# Mutations in a minibinder against a Woesvirus tail assembly chaperone

Target, the Woesvirus tail assembly chaperone (possibly one domain of it): MTDSNLRFSHRDCRHENTGAARAKCRESKLRKLELKGGLNPPPREMGVSELAGLLAQALEEKRDVERRLEEAEVTVELVQESLTERMLHMEPALTADGEPPVIAFRKTWRSTPDKAYHYAAIGIPETRQVQGTPNCGDTSCPGETEVHLRWHLSSGSSARYDPVEWSELIKFMGVGGLETLQVLRAG

Starting minibinder, 66 residues: MDEEERKAVAGALILRAYIEARRGKTPEEGERRARERAEKVRERIRELLGRDVSVEEILEEVRGMR

The two are predicted to dock like this:
């Protein structure tokens, strides 16, 4: 049971003296008290042999948690790499009659986690010169051009966004956007 | 598709008309290009929004973007 009426002195704290910093410090101190209260008997009542055994057990659990965390981090990395590679090859194309593709997706922001924002984007063709021109064997190496899509975002408001490349849009969508992604026919 | 998503998609179609307006070499040509595109997307925007939408309403949105 956590006593939410407990007051902690901040006299010896090294954080900023703001309401937010004091609240975070208080939360951390309460968490330490909860962990300490879970030890039975209390550490002050243990002998050296009991303390050493308890420490060994805690270190083993810490090692196991660290191993599981590392395994999860590797899994996340592998899945994200595969997902990004797959999505880079799935850029919607112009329709057969040359109409721009439209997509829709949702994104939740950390600052407002209870609200999903709805986005759409339209891929407008543009011509650009190829960057990093390959080395060619003649005395002139003309700049090549390619047609690519620049994506213009809409949130349903009058706000305007700078157009982005597909790779940047994939990063913007994130996991939530990719899970909700719809490719629409422009008609 | 829910109402907020439909609004975002309609906004993307209006953005297309805005882009066409910017391709005009004169304000008059830009208005003509925007009108032509607005006429082509008007019915789709009506379907998305579930209410009548006129070409003039779309053009007003385009003008507000500048």
């Amino acid at each position: 049971m956590t006593d939410s009426n407990l007051r902690f002195s901040h006299r010896d704290c090294r954080h900023e003296n703001t309401g937010a910093a004091r609240a975070k410090c208080r939360e951390s101190k309460l968490r330490k008290l909860e962990l300490k209260g879970g030890l039975n008997p209390p550490p002050r009542e243990m002998g050296v042999s009991e303390l050493a055994g308890l420490l060994a057990q805690a270190l083993e659990e810490k090692r196991d948690v660290e191993r599981r965390l590392e395994e999860a981090e590797v899994t996340v990395e592998l899945v994200q790499e595969s997902l990004t590679e797959r999505m880079l090859h799935m850029e919607p194309a112009l329709t057969a009659d040359g109409e721009p593709p439209v997509i829709a997706f949702r994104k939740t922001w950390r600052s407002t986690p209870d609200k999903a924002y709805h986005y759409a984007a339209i891929g407008i063709p543009e011509t650009r010169q190829v960057q990093g021109t390959p080395n060619c064997g003649d005395t002139s190496c003309p700049g090549e051009t390619e047609v690519h899509l620049r994506w213009h975002l809409s949130s349903g408001s009058s706000a305007r966004y700078d157009p982005v490349e597909w790779s940047e849009l994939i990063k913007f969508m994130g996991v939530g956007g990719l899970e909700t992604l719809q490719v629409l026919r422009a008609g | 598709m829910d109402e907020e998503e439909r609004k975002a998609v309609a906004g993307a179609l209006i953005l297309r008309a805005y882009i066409e307006a910017r391709r005009g070499k004169t304000p008059e040509e830009g208005e003509r290009r925007a009108r032509e595109r607005a006429e082509k997307v008007r019915e789709r925007i009506r379907e998305l929004l579930g209410r009548d939408v006129s070409v003039e309403e779309i053009l007003e949105e385009v003008r507000g973007m500048r």

The binder's first helix lies across target strands bearing Ala104, His118, Tyr119, Ala120, Ile122, Ile124, His152, Ser154 and Leu184. Target loops at the edges contribute Glu99, Pro100, Ser155 and Arg160. All structures and binding effects described here are computed, and none has been measured. Each mutant is compared with the parent sequence, meaning the best design up to that point.

## Ala8Gln

Binder Ala8, in helix 1, packs against target Tyr119, Ala120 and Ser155, and its backbone hydrogen-bonds to Ser154. With glutamine here, predicted affinity is much lower. The mutant has no reliable docked position, possibly because the longer side chain cannot fit where a methyl group sits.

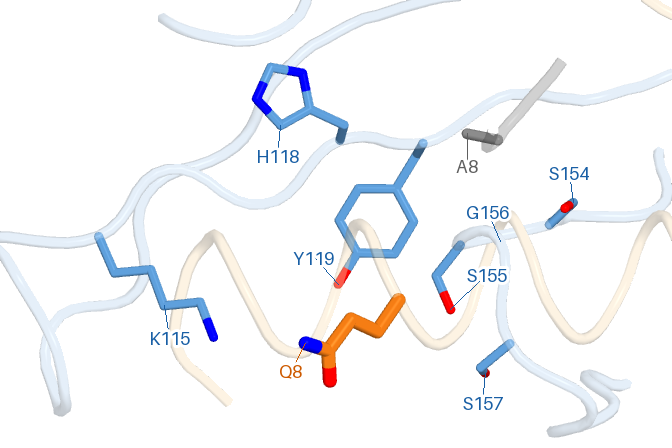
Ala8Gln overlaid on the parent's pose near target Tyr119, Ser154 and Ser155, with the old side chain gray, the new one orange and target residues blue. The close-ups each come from a single predicted structure, whose polar contacts are dashed; the description keeps to bonds found in a majority of the models.

## Arg16Lys

Further along helix 1, Arg16 forms a salt bridge with target Glu99 and rests on Pro100 and Ile122. Lysine is predicted to impair binding, and the complex cannot be modelled with confidence. Lysine keeps the charge, so charge alone does not seem to be what this position needs.

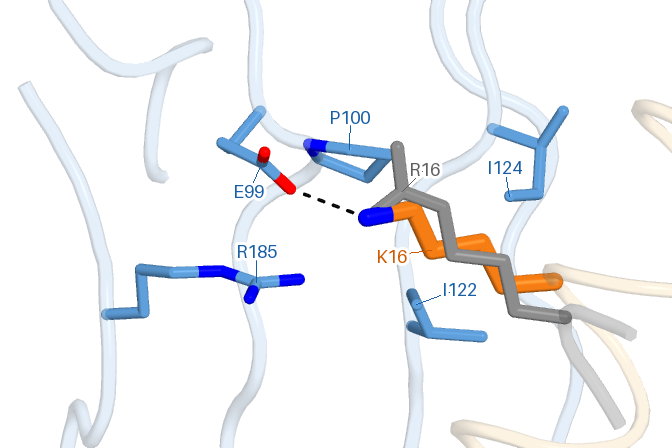
Arg16Lys with target Glu99, Pro100 and Ile122.

## Arg16Gln and Met65Tyr

This mutant replaces the same arginine together with Met65, a binder loop residue that lies against target Arg160 and hydrogen-bonds to it through the backbone. The pair is expected to make a much stronger binder and is carried forward.

Gln16 keeps the Pro100 and Ile122 contacts without the salt bridge, Tyr65 only grazes Arg160, and binder Asp2 now meets target His118. A neutral residue may suit the nonpolar patch at position 16, but neither mutation can be credited alone.

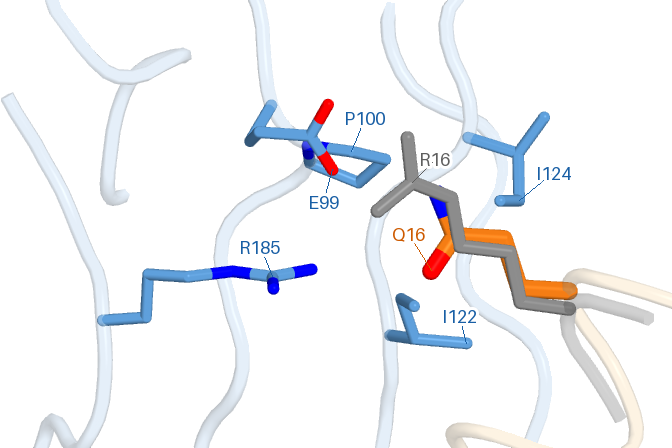
Arg16Gln with target Glu99, Pro100 and Ile122.

## Gly11Thr and Arg37Asp

Binder Gly11 in helix 1 brushes target Ser154, while Arg37 in helix 2 pairs with Glu99. Together, the mutations are predicted to be severely damaging, and no dependable pose emerges. Threonine may crowd Ser154, or aspartate may repel Glu99; the two effects cannot be separated.

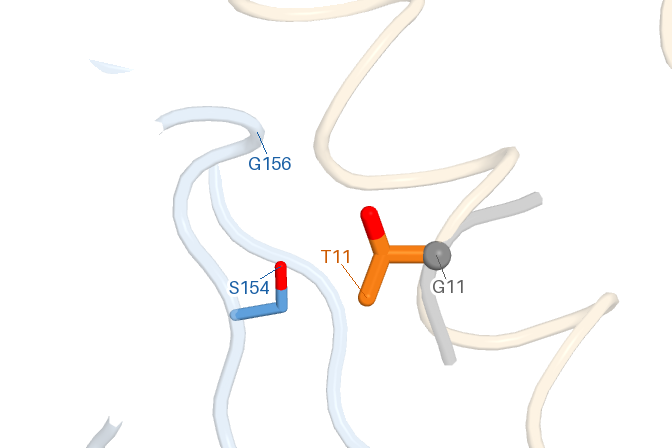
Gly11Thr with target Ser154 and Gly156.

## Asp2Ser

In the parent sequence, Asp2 sits in the N-terminal loop, packing against target His118 and hydrogen-bonding to it. Predicted affinity is higher with serine, and this mutant becomes the parent sequence. Ser2 hardly reaches His118, so the contacts do not explain the gain.

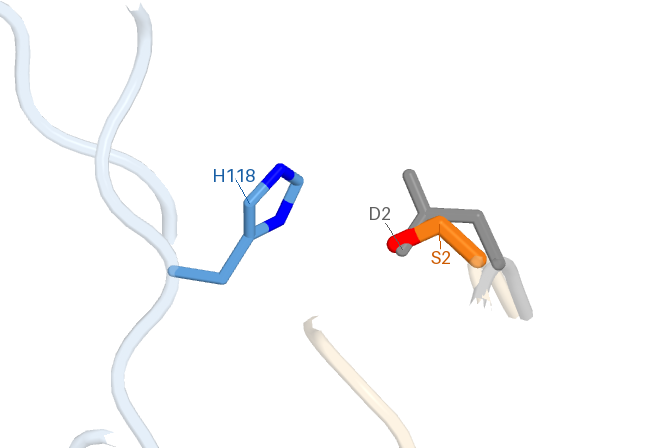
Asp2Ser with target His118.

## Ala8Gln in the Ser2 background

The updated parent sequence still holds Ala8 against target Tyr119, Ala120 and Ser155. Glutamine is again predicted to impair binding severely, leaving the pose uncertain. The changes elsewhere apparently make no room for it.

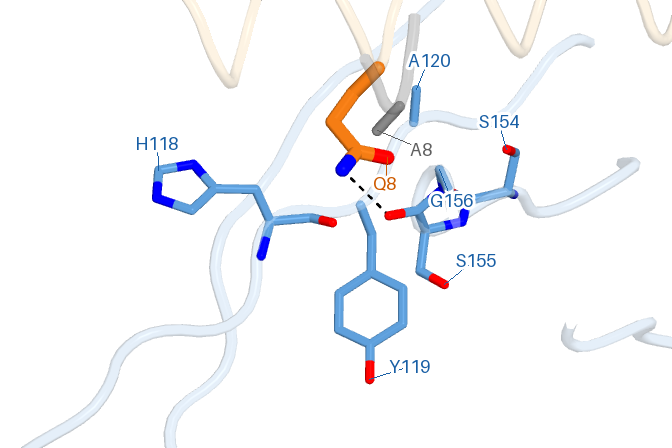
Ala8Gln with target Tyr119, Ala120, Ser154 and Ser155.

## Glu5Asn

Binder Glu5, early in helix 1, lies on target Ala104 and hydrogen-bonds to Gln182. The asparagine mutant is expected to be a far weaker binder.

Asn5 gives up both contacts, instead touching His118 and hydrogen-bonding to it and to the backbones of Phe105 and Tyr119. These bonds may not compensate for the original contacts, since polar groups must shed water to form them.

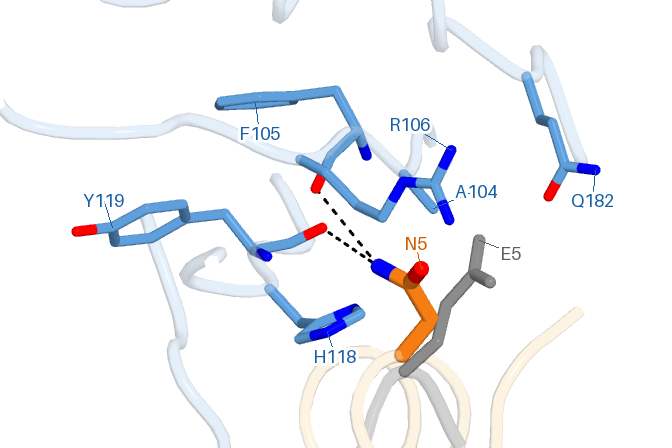
Glu5Asn with target Ala104, Phe105, His118, Tyr119 and Gln182.

## Ala8Asp

Aspartate puts a short, charged side chain where Ala8 meets target Tyr119, Ala120 and Ser155. Predicted affinity is much lower.

Asp8 contacts His118, Tyr119 and Ala120, keeps the Ser154 bond, and hydrogen-bonds to the backbones of Tyr119 and Gly156. However, three binder–target contacts disappear: Glu5 with Gln182, Val9 with Ala120, and Leu15 with His152. The extra bulk probably displaces the helix, and burying a charge may add to the cost.

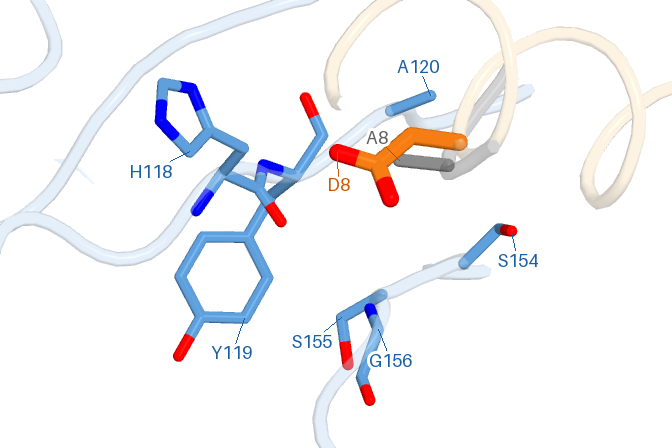
Ala8Asp with target His118, Tyr119, Ala120 and Gly156.

## Lys7Gly

Lys7 in helix 1 makes only glancing contact with target Ser154 and Gly156. Glycine is predicted to be damaging. It still skims Gly156, and so small a contact change explains little. Glycine's flexibility may instead destabilize the binding helix.

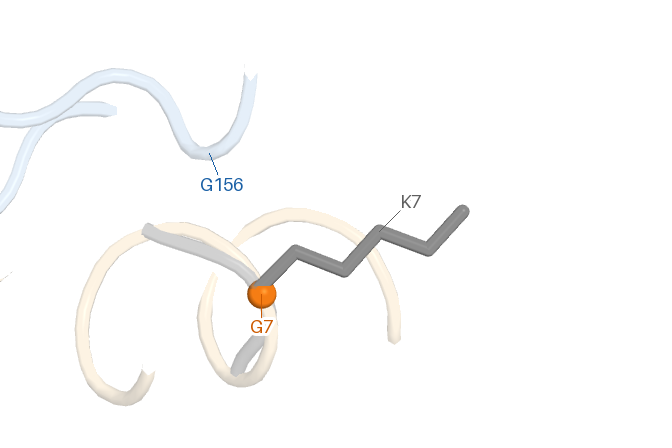
Lys7Gly with target Gly156.

## Gln16His

In the current parent sequence, Gln16 rests on target Pro100, Ile122 and Ile124. Histidine is predicted to improve binding and is retained.

His16 touches the same three residues, while binder Gly64 loses a backbone hydrogen bond to target Arg160. The flat, mostly neutral ring may cover this nonpolar patch better than a flexible amide does.

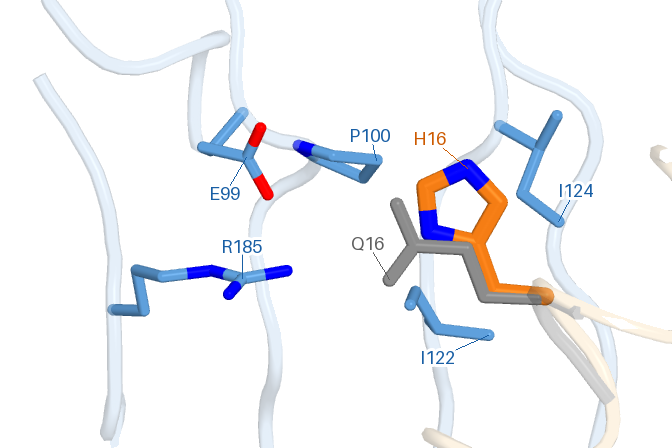
Gln16His with target Pro100, Ile122 and Ile124.

## Ala8Leu

Leucine offers a larger nonpolar group at Ala8's contact with target Tyr119, Ala120 and Ser155. This mutant is expected to be a much weaker binder.

Leu8 keeps Tyr119, Ser155 and the Ser154 bond but trades Ala120 for His118. Binder Glu5, Val9 and Tyr65 lose their packing on target Ala104, Ala120 and Arg160, respectively. Polar, charged and nonpolar replacements all fare poorly, which points to size as the constraint.

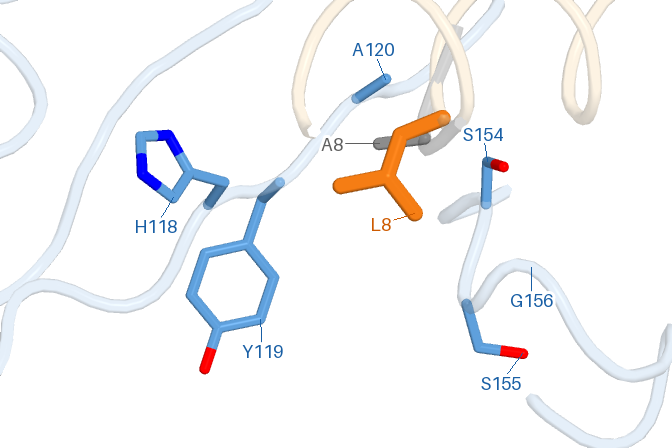
Ala8Leu with target His118, Tyr119, Ala120 and Ser155.

## Arg66Asn

The binder's C-terminal Arg66 hydrogen-bonds to target Arg160 through its backbone. Asparagine is predicted to be tolerated, with no clear gain, so arginine stays. Asn66 has no persistent target contact, suggesting that this terminal bond contributes little.

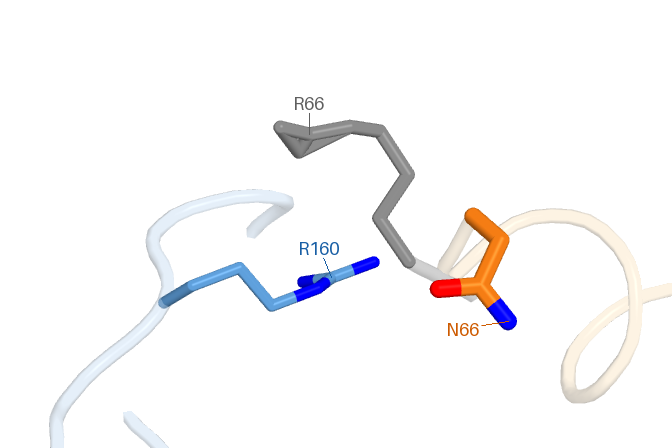
Arg66Asn with target Arg160.

## Glu5His

Histidine replaces the binder glutamate that touches target Ala104 and hydrogen-bonds to Gln182. Predicted affinity is essentially unchanged, and the parent sequence keeps Glu5.

His5 loses the Gln182 bond but packs against Ala104, Phe105, Arg106 and His118, and hydrogen-bonds to the Phe105 backbone. Glutamate and histidine both reach Ala104, whereas asparagine does not, so that packing may matter more than charge.

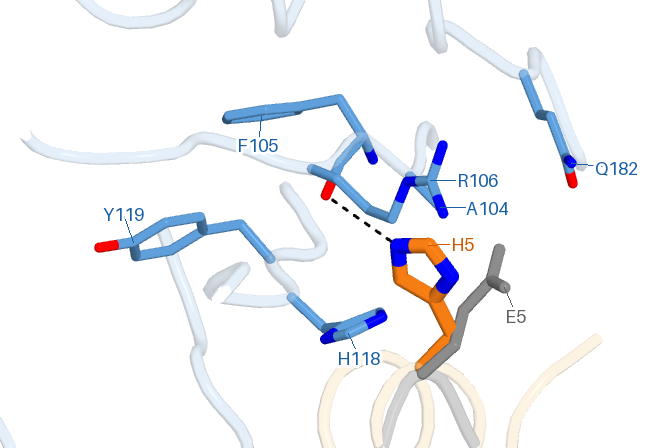
Glu5His with target Ala104, Phe105, Arg106, His118 and Gln182.

## Ala12Tyr

Binder Ala12, one helical turn beyond Ala8, sits against target Ile122. Tyrosine is predicted to be highly damaging, and the mutant's placement on the target is unreliable. The ring is probably too large for the gap between helix and strands.

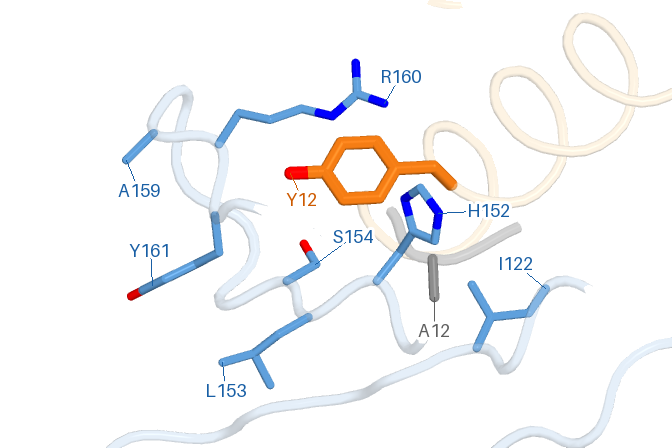
Ala12Tyr with target Ile122, His152 and Ser154.

## Glu4Gln

Glu4, near the start of helix 1, leans on target His118. Glutamine is predicted to be tolerated without improving binding, and is not adopted. Gln4 keeps the packing and adds a hydrogen bond to His118, which may be too exposed to water to matter.

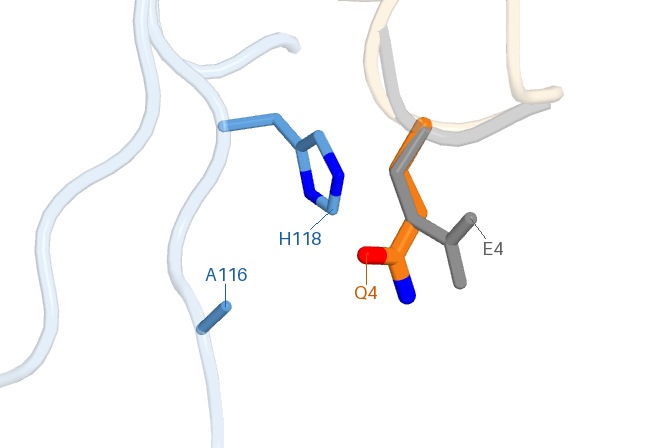
Glu4Gln with target Ala116 and His118.

## The resulting design

Best sequence overall: MSEEERKAVAGALILHAYIEARRGKTPEEGERRARERAEKVRERIRELLGRDVSVEEILEEVRGYR

This design differs from the start by Asp2Ser, Arg16His and Met65Tyr. Its predicted affinity is much higher, and its interface is modelled with confidence.

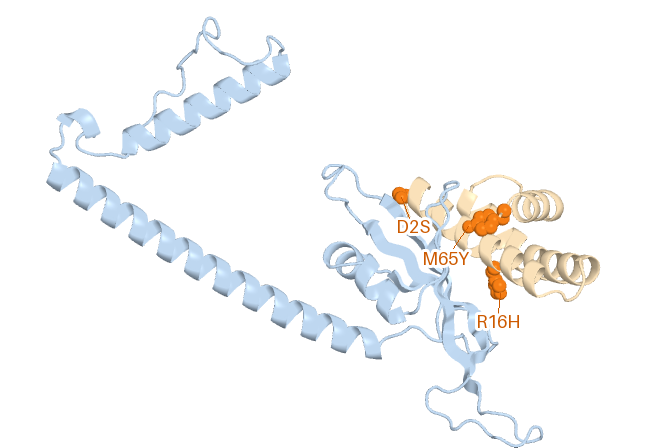
The final complex, with the target pale blue, the binder pale orange and side chains that differ from the start as orange spheres.

## What this target wants from a binder

The predictions favor a helix lying close against the target's strands, with alanine at binder position 8 facing Tyr119 and Ala120, and at position 12 facing Ile122. Nonpolar Val9, Leu15 and Ile19, none of them varied here, cover target Ala120, Leu184, His152 and Ile124.

At binder position 16, histidine is preferred over Pro100, Ile122 and Ile124, and a salt bridge from this position appears unnecessary. Position 5 accepts glutamate or histidine, both of which reach Ala104. At the edges, serine is favored over aspartate at position 2, while positions 4 and 66 tolerate neutral amides. Binder Arg23 bonds to the target's Pro125 backbone, Arg37 pairs with Glu99 and Tyr65 lies on Arg160, although their individual contributions are untested.

The predictions argue against larger side chains at positions 8 and 12, asparagine at 5, glycine at 7, lysine at 16, and threonine at 11 combined with aspartate at 37. Close fit along the helix appears to matter more than added hydrogen bonds.